Changes to a minibinder against Streptomyces 1,4-dihydroxy-2-naphthoyl-CoA synthase

Target sequence: MKLSLPQYLTPFRRPSTIRAEREGAVLRVELDTPAIGNAVTEAMLDDLLAVLAVPDPDVRVLVLSGAGDDFCLGGDRNEFADWLDDDPTGRGIRIAGDKARRVCEAISTNPAVTIARIQGKAIGAGLALALACDLRVGTDTAGFRLPELALGLPTAWGGVLPRLIHEVGAARARELILTGRAFDSIEALELSVLQRVVPEVELDSAVTAWTKPIVRRPEAALRVTKALLNSYAAPTRLADPSVLDAELMATVAAATRRR

Starting binder sequence: MRRRRRRLTSNEKLVRWFVRLLAFADEDDAAWLYEEVLVFLRGRDADRAERLAEAAYEFWKENGRPLTEEEFEELREAVR

Co-folded model of the target and the binder:
Amino acid sequence: MKLSLPQYLTPFRRPSTIRAEREGAVLRVELDTPAIGNAVTEAMLDDLLAVLAVPDPDVRVLVLSGAGDDFCLGGDRNEFADWLDDDPTGRGIRIAGDKARRVCEAISTNPAVTIARIQGKAIGAGLALALACDLRVGTDTAGFRLPELALGLPTAWGGVLPRLIHEVGAARARELILTGRAFDSIEALELSVLQRVVPEVELDSAVTAWTKPIVRRPEAALRVTKALLNSYAAPTRLADPSVLDAELMATVAAATRRR
Amino acid sequence: MRRRRRRLTSNEKLVRWFVRLLAFADEDDAAWLYEEVLVFLRGRDADRAERLAEAAYEFWKENGRPLTEEEFEELREAVR
């Protein structure tokens, strides 16, 4: 049965950019704009926020996936170009960036275990969405990139920077970000960007191999363990600067536009 | 006497952003940026915007620099 959005959120928004489907204790959330590579638009962020707003306590696992050839090619470049041109103060970029932070936070703090199921490319914001998940499995042909510097932008989206540093270490994160280079699934596995790599035909069975034991775990023990894992993964006592991501993105984008 | 410039479409704004980024791109970044533009073109002027993007990219490859703003405007008016 498909999961419908709460009524108080639906009168002005219909999920047209994602599909959500419940199968027992597993909620499947699929990015569903494959014609544009499941690019992150403000509309997609709104749809994701709506789906994540009220966690169903009977959902034990959330699987994030992308329809079609790619998981997610990152922020919609067409939408971003409009914001750069139409709003030199950066307000649209700030609003969308705040929504991106809230989406990624809702994924990482979800009481359910979150799994990214990755085929094709996961680029920029797409990789950030995947990194917000607890677990990530990809196909042996998947590809990754953090290309923000090539786009004239800082790597300031959805809190990806502290999350990447935690997952792969600071030295590796620097090289991936500063060069903006592409990397494949084999390297993603070595970096711990992916925990599993499988042929595409085995991708669904690899996800099931994870969901099967997880849905059987005692609820409180699993939830508290994820909270502890997140607590030890968080930045130290110093403030998490990812709350500034949207502002830093808007400020740099405005400076690049004046060139 | 100068003609009044037509307002940019969303696709044309994306191509202009690409042109500006070419000032900072090596060959590999430029090729990737070009492919990214093509993925994100949409709507009824997408074919025209593709020809605009291709011409801008060919100019950069031939001349080792991006179009200026004036050159971009002239190209935008010329491309059908």
């Amino acid at each position: 049965m498909k999961l419908s959005l709460p009524q108080y959120l639906t009168p002005f928004r219909r999920p047209s950019t994602i599909r959500a489907e419940r199968e027992g204790a597993v909620l499947r959330v699929e990015l569903d704009t494959p014609a544009i590579g499941n690019a992150v638009t403000e509309a997609m962020l709104d749809d994701l926020l709506a789906v994540l707003a009220v966690p169903d306590p009977d959902v034990r696992v959330l699987v994030l996936s992308g329809a079609g050839d790619d998981f997610c090619l990152g922020g919609d470049r067409n939408e971003f170009a409009d914001w750069l041109d139409d709003d030199p103060t950066g307000r649209g970029i700030r609003i969308a960036g705040d929504k991106a932070r809230r989406v990624c936070e809702a994924i990482s703090t979800n009481p359910a275990v979150t799994i990214a199921r990755i085929q094709g490319k996961a680029i920029g914001a797409g990789l950030a969405l995947a990194l917000a998940c607890d677990l990530r499995v990809g196909t042996d042909t998947a590809g990754f990139r953090l290309p923000e510097l090539a786009l004239g932008l800082p790597t300031a989206w959805g809190g990806v920077l502290p999350r990447l540093i935690h997952e792969v270490g600071a030295a590796r994160a620097r090289e991936l970000i500063l060069t903006g280079r592409a990397f494949d699934s084999i390297e993603a596995l070595e970096l711990s960007v992916l925990q599993r790599v499988v042929p595409e035909v085995e991708l669904d069975s690899a996800v099931t191999a994870w969901t099967k034991p997880i849905v059987r775990r005692p609820e409180a023990a699993l939830r508290v363990t994820k909270a502890l894992l997140n607590s030890y993964a968080a930045p130290t006592r110093l403030a998490d600067p990812s709350v500034l991501d949207a502002e830093l993105m808007a400020t740099v984008a405005a400076a690049t536009r004046r060139r | 006497m100068r003609r009044r410039r037509r307002r940019l479409t969303s696709n044309e704004k994306l191509v202009r952003w690409f042109v500006r980024l070419l000032a900072f791109a090596d060959e590999d970044d430029a090729a990737w940026l070009y492919e990214e533009v093509l993925v994100f073109l949409r709507g009824r002027d997408a074919d025209r915007a593709e020809r605009l993007a291709e011409a801008a990219y060919e100019f950069w490859k031939e001349n080792g620099r991006p179009l200026t703003e004036e050159e971009f405007e002239e190209l935008r008016e010329a491309v059908r």

Nothing was measured in a laboratory; every structure and outcome below is a computed prediction.

1. Leu14Arg+Val39Thr. In the starting binder, the initial baseline, Leu14 (helix 1) lay against target Arg77, Asn78 and Ala81, and Val39 (helix 2) grazed target Leu73. One would expect this mutant to bind far more weakly than the baseline. No reliable pose emerged. A positive charge beside target Arg77 may have been repelled, although the polar threonine could also have contributed.

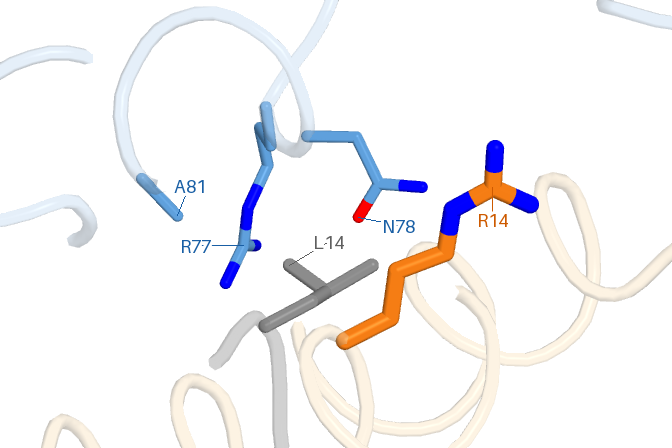
Leu14Arg near target Arg77, Asn78 and Ala81, with the old side chain gray, the new one orange and target residues blue, as in all close-ups. These views use one predicted model apiece and draw its polar contacts as dashes; the text follows the consensus of the predictions, so the two can differ.

2. Asn11Phe+Leu14Phe+Glu36Arg. Asn11 (helix 1) hydrogen-bonded to target Asn78, which Leu14 also touched, and Glu36 (helix 2) formed a salt bridge with target Arg77. Once these changes were made, the predicted interaction was severely undermined. The binder could not be placed with confidence. Plausibly, two rigid rings crowded target Asn78 while the charge reversal opposed target Arg77.

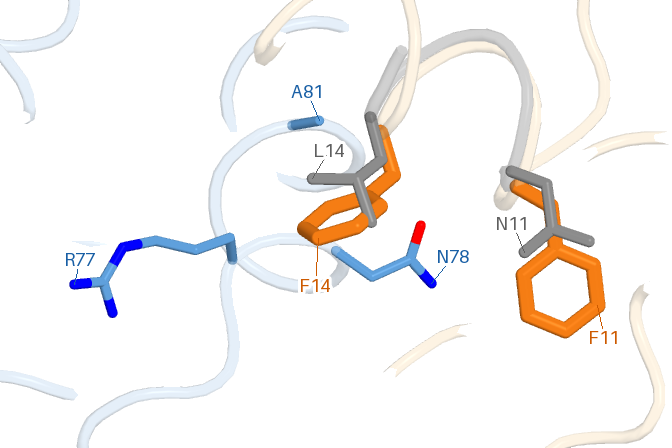
Leu14Phe and Asn11Phe beside target Arg77, Asn78 and Ala81.

3. Arg20Tyr+Val39Ala+Phe40Tyr. Arg20 (helix 1) brushed target Arg257, and Val39 brushed target Leu73. Phe40 (helix 2) rested on target Ala39, Asp76 and Arg77, with its backbone hydrogen-bonded to target Asn78. The combination was a large loss for predicted binding. Its pose was uncertain, leaving the cause unclear, though the added hydroxyl at position 40 may have lacked room.

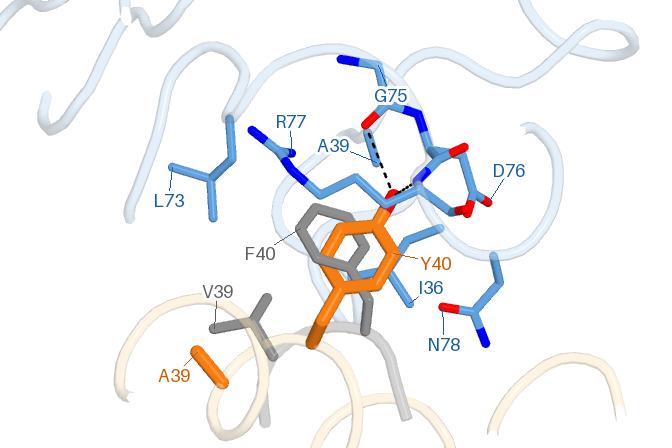
Phe40Tyr and Val39Ala near target Ala39, Leu73, Asp76 and Arg77.

4. Trp17Val+Asp29Glu+Arg42Tyr. Trp17 (helix 1) covered target Arg77, Phe80, Ala81, Leu84 and Leu153. Asp29 (helix 2) paired with target Arg145, while Arg42, in a loop, paired with target Asp76 and touched target Asn78. The modelled hold on the target became much looser. No dependable pose remained. Valine probably could not fill the broad hydrophobic site of the indole, and tyrosine could not replace the arginine's charge.

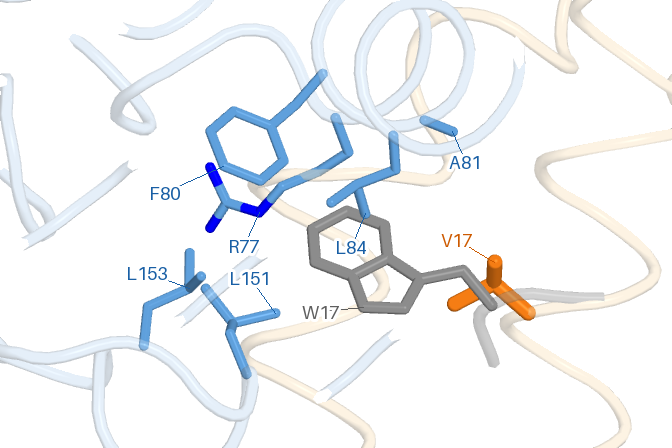
Trp17Val, laid onto the baseline's pose, with target Arg77, Phe80, Ala81, Leu84 and Leu153.

5. Leu33Met+Arg42Leu. Leu33 (helix 2) lightly touched target Ala150 and Leu151, and Arg42 made the salt bridge to target Asp76. Much weaker binding would be expected of this mutant. Met33 only grazed target Ala150, Leu42 settled on target Ile36, and binder Asn11 lost its hydrogen bond to target Asn78. The new hydrophobic contact apparently did not make up for the missing polar ones.

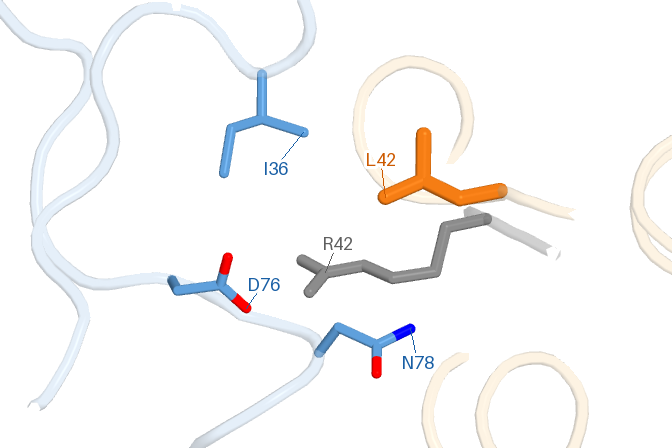
Arg42Leu with target Ile36, Asp76 and Asn78.

6. Leu21Ala+Phe24Pro+Glu36Thr. In helix 1, Leu21 lay on target Leu151 and Phe24 skimmed target Arg259; Glu36 paired with target Arg77. With these changes, the computed interaction was greatly weakened. Ala21 just reached target Ala150, Pro24 made no lasting contact, and Thr36 touched target Arg77 without a salt bridge, although binder Leu33 gained packing on target Leu151. Proline, which lacks a backbone amide hydrogen, may have distorted the helix.

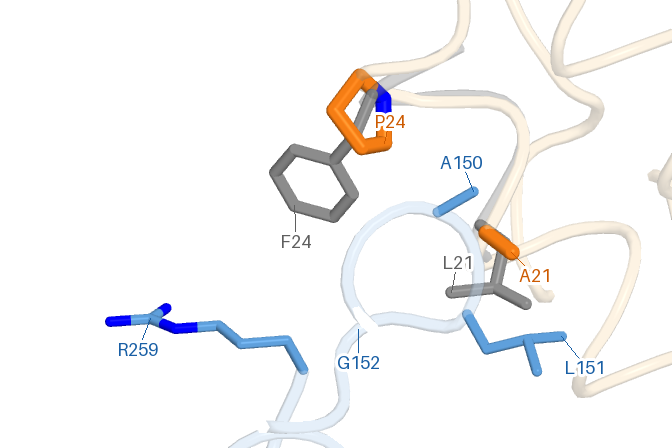
Leu21Ala and Phe24Pro near target Ala150, Leu151, Gly152 and Arg259.

7. Trp32Phe+Phe40Met. Trp32 (helix 2) lay against target Arg145, Pro147 and Leu151, and Phe40 against target Ala39, Asp76 and Arg77. The pair was a gain for predicted binding and was carried into the baseline. Phe32 exchanged target Leu151 for target Ile123, and Met40 added target Leu73 while losing the backbone hydrogen bond to target Asn78. Elsewhere, binder Asp28 paired with target Arg145, Leu33 packed against target Leu151, and Val39 against target Ile36. Slimmer hydrophobic side chains may have let helix 2 seat better, but neither change was tested alone.

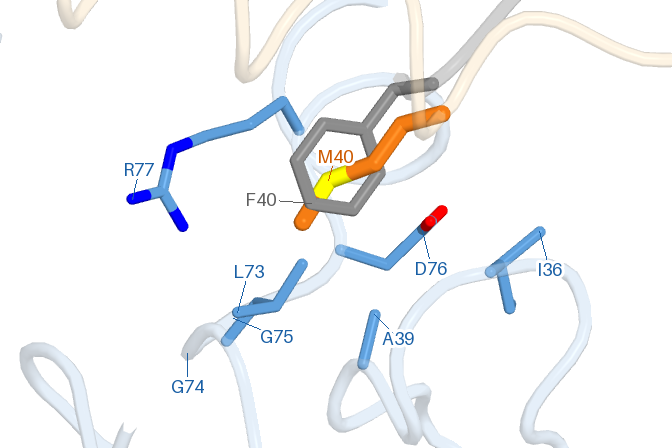
Phe40Met among target Ala39, Leu73, Asp76 and Arg77.

8. Leu14Ala+Phe32Arg+Val39Leu. Leu14 contacted target Arg77, Asn78 and Ala81; Phe32, target Ile123, Arg145 and Pro147; and Val39, target Ile36 and Leu73. The predicted hold was far looser. The complex had no well-defined arrangement. Arg32 would have brought like charge toward target Arg145, and alanine probably left a gap at position 14.

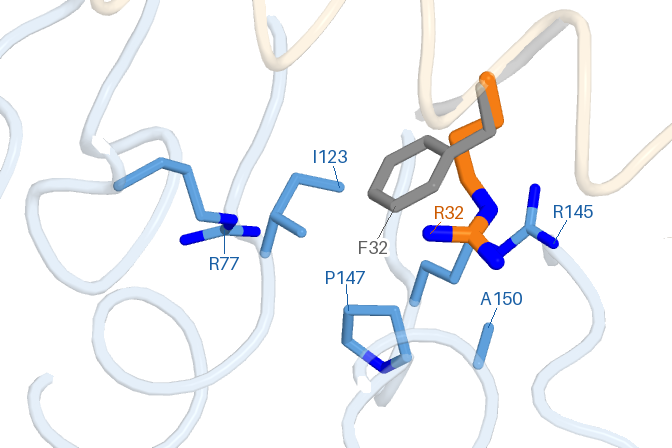
Phe32Arg, laid onto the baseline's pose, near target Ile123, Arg145 and Pro147.

9. Arg16Tyr+Arg42Pro. Arg16 (helix 1) formed a salt bridge with target Asp85, as Arg42 did with target Asp76. One would expect the mutant to bind far less tightly than the baseline. No trustworthy pose was obtained. Neither replacement could complement an aspartate's charge, and proline may also have constrained the loop.

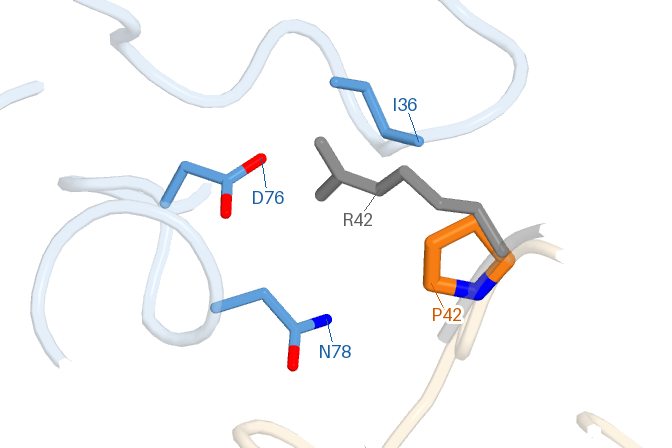
Arg42Pro beside target Ile36, Asp76 and Asn78.

10. Leu14Met+Arg20Gln+Glu36Ile. Leu14 touched target Arg77, Asn78 and Ala81, Arg20 had no persistent partner, and Glu36 paired with target Arg77. Once these changes were made, the predicted interaction was strengthened, and the mutant became the baseline. Met14 kept target Arg77 and Asn78, Gln20 remained free, and binder Arg42 gained contact with target Ile36. The binder's new Ile36 packed against target Leu73 and Arg77. Hydrophobic packing there may have been worth more than the salt bridge, although the credit could not be divided among the changes.

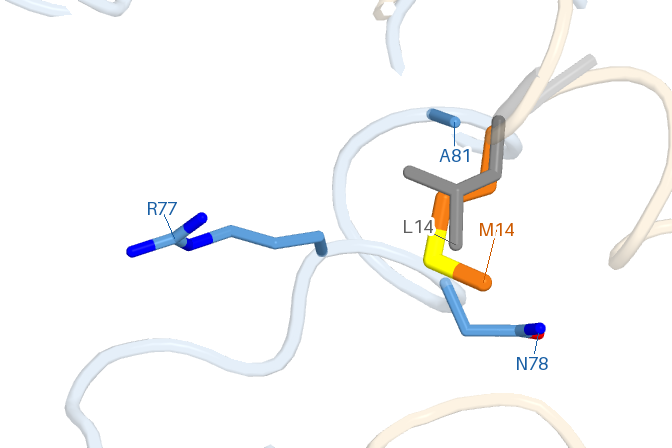
Leu14Met against target Arg77, Asn78 and Ala81.

11. Leu21Tyr+Ile36Asp+Met40Trp. Leu21 rested on target Leu151, binder Ile36 on target Leu73 and Arg77, and Met40 on target Ala39, Leu73, Asp76 and Arg77. The set was a major loss for computed binding. Tyr21 added target Gly152, Asp36 paired with target Arg77, Trp40 regained the backbone bond to target Asn78, and binder Phe32 reached target Leu151. However, positions 36 and 40 both lost target Leu73. Binder Ser10 and Asn11 also lost their hydrogen bonds to target Asp82 and Asn78, and Lys13 left target Ala81, suggesting that the added bulk shifted helix 1.

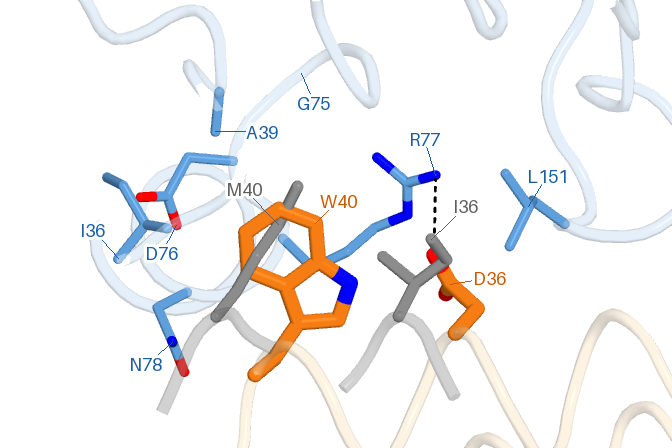
Met40Trp and Ile36Asp near target Ala39, Asp76, Arg77 and Asn78.

12. Leu21Ala+Ile36Val. Leu21 touched target Leu151, and binder Ile36 touched target Leu73 and Arg77. The modelled hold was neither appreciably tighter nor looser, and the baseline was kept. Ala21 still met target Leu151, while Val36 retained only target Arg77. Binder Trp17 gained a hydrogen bond to the backbone of target Leu151, and Phe24 reached target Gly152 and Thr256, perhaps offsetting the lost packing. This tolerance suggested that Leu21Ala was not the main liability in mutant 6.

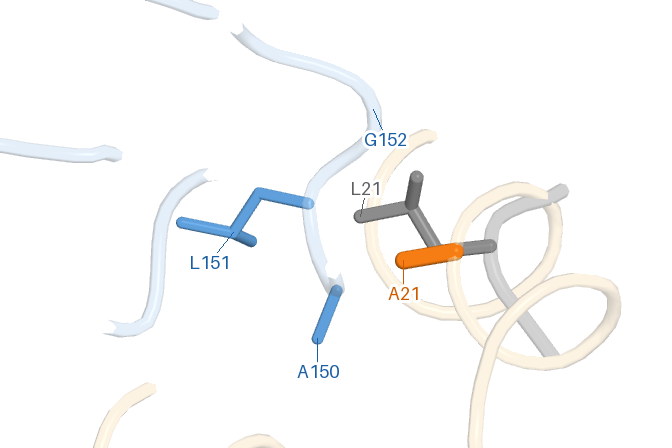
Leu21Ala beside target Ala150, Leu151 and Gly152.

13. Phe24Arg+Ala78Arg. Neither Phe24 nor binder Ala78 (helix 4) contacted the target consistently. One would expect this mutant to bind about as tightly as the baseline, which was retained. Arg24 approached the like-charged target Arg259, and Arg78 found no stable partner. Both positions probably lay too far from the core of the interface to matter much.

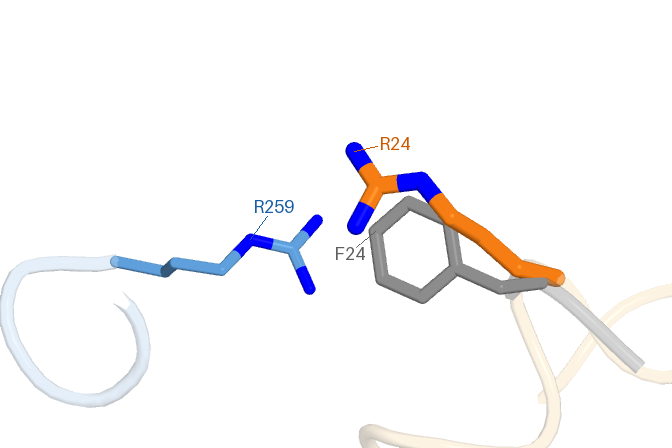
Phe24Arg near target Arg259.

14. Lys13Met+Phe24Met+Asp28Lys. Lys13 (helix 1) lay along target Ala81 and formed salt bridges with target Asp82, Asp85 and Asp86. Phe24 had no regular partner, and Asp28 (helix 2) now only grazed target Arg145. With these changes, the predicted interaction was badly undermined. The binder's placement became unreliable. Methionine resembled lysine in shape but lacked the charge to match the acidic cluster, and Lys28 may have repelled target Arg145.

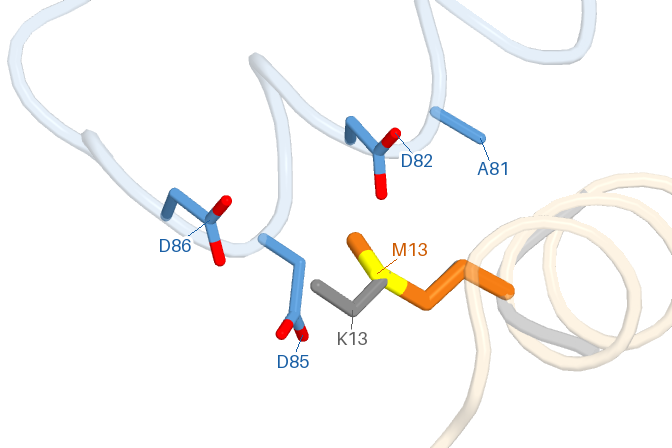
Lys13Met, laid onto the baseline's pose, with target Ala81, Asp82, Asp85 and Asp86.

15. Lys13Leu+Val39Ile+Arg42Glu. Lys13 engaged the target's aspartate cluster, Val39 touched target Ile36 and Leu73, and Arg42 paired with target Asp76. The combination was a heavy loss for predicted binding. No convincing pose was found. The likely cause was electrostatic, since one positive charge facing target aspartates was removed and another reversed; any effect of the larger Ile39 was obscured.

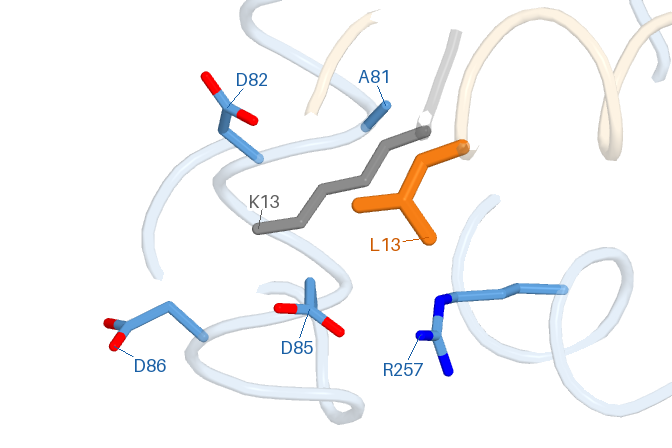
Lys13Leu facing target Ala81, Asp82, Asp85 and Asp86.

16. Arg16Tyr+Phe32Gly+Met40Ile. Arg16 paired with target Asp85 and lay near target Arg257. Phe32 covered target Ile123, Arg145 and Pro147, and Met40 target Ala39, Leu73, Asp76 and Arg77. The computed hold loosened sharply. The pose could not be established. Besides the lost charge at position 16, glycine presumably emptied the phenylalanine's site and weakened helix 2, while branched isoleucine may have lacked methionine's reach.

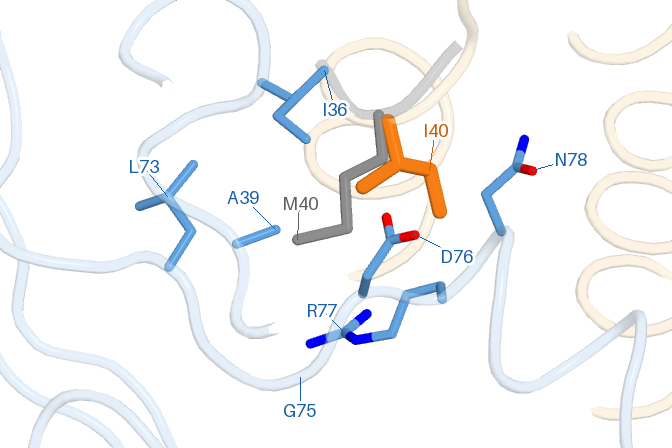
Met40Ile, laid onto the baseline's pose, among target Ala39, Leu73, Asp76 and Arg77.

17. Glu35Met+Arg42Met. Glu35 (helix 2) made slight contact with target Lys121; Arg42 touched target Ile36 and Asn78 and paired with target Asp76. Far weaker binding than the baseline's would be expected. No pose could be assigned confidently. As with the other replacements of Arg42, the missing positive charge was a plausible cause, and a long flexible chain apparently did not suffice.

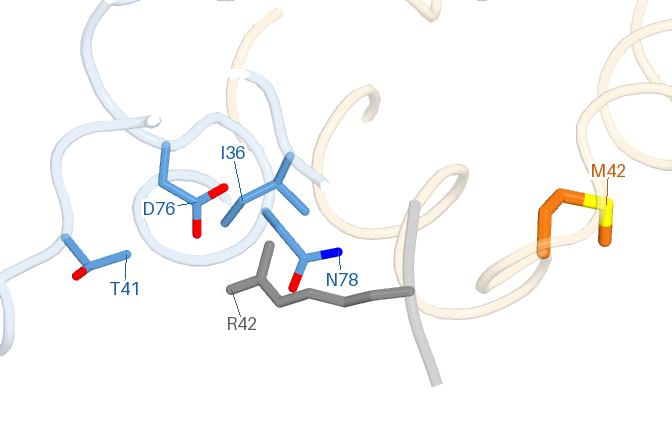
Arg42Met, laid onto the baseline's pose, near target Ile36, Asp76 and Asn78.

18. Lys13Tyr+Leu21Arg+Phe32Lys. Lys13 bridged target Asp82, Asp85 and Asp86, Leu21 lay on target Leu151, and Phe32 on target Ile123, Arg145 and Pro147. Once these changes were made, the modelled interaction was strongly undermined. The binder again lacked a credible pose. The mutant probably suffered both from losing charge at the acidic cluster and from placing it on largely hydrophobic sites, one beside target Arg145.

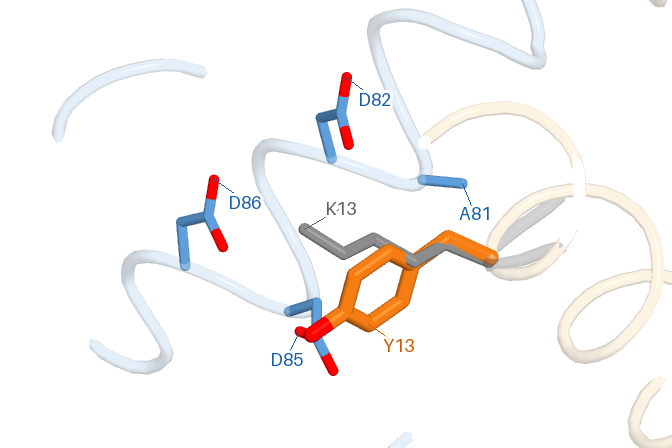
Lys13Tyr, laid onto the baseline's pose, with target Ala81, Asp82, Asp85 and Asp86.

The best design overall was mutant 10, which differed from the start by Leu14Met+Arg20Gln+Trp32Phe+Glu36Ile+Phe40Met. It was predicted to bind far better than the starting binder, and its interface was modelled with confidence.

Final binder sequence: MRRRRRRLTSNEKMVRWFVQLLAFADEDDAAFLYEIVLVMLRGRDADRAERLAEAAYEFWKENGRPLTEEEFEELREAVR

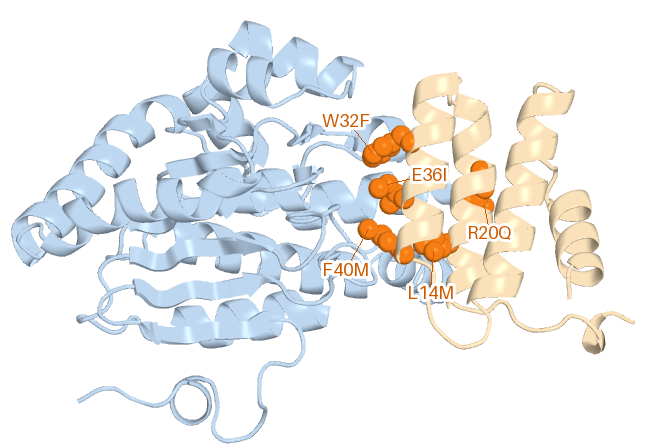
The final complex, with the target pale blue, the binder pale orange and side chains that differ from the start as orange spheres.

The predictions favored a binder with positive charges facing the target's aspartates: Lys13 at target Asp82, Asp85 and Asp86, Arg16 at target Asp85, and Arg42 at target Asp76. Every mutant that replaced one of these fared much worse, though always with other changes present. The best design also kept hydrogen bonds from binder Ser10 and Asn11 to target Asp82 and Asn78, and a salt bridge from binder Asp29 to target Arg145.

For packing, the predictions favored a large aromatic, Trp17, over target Phe80, Leu84 and Leu153, and a smaller one, Phe32, at target Ile123 and Pro147. Around target Arg77 and Leu73 they favored aliphatic side chains: flexible methionine at binder positions 14 and 40, isoleucine or valine at 36, and the original valine at 39. Binder Leu21 and Leu33 covered target Leu151, with alanine tolerated at 21, while positions 20, 24 and 78 appeared to contribute little. The results argued against new positive charge near target Arg77 or Arg145, bulky rings at binder positions 14 and 40, much smaller residues at 14, 17 or 32, and proline or glycine within the contacting helices.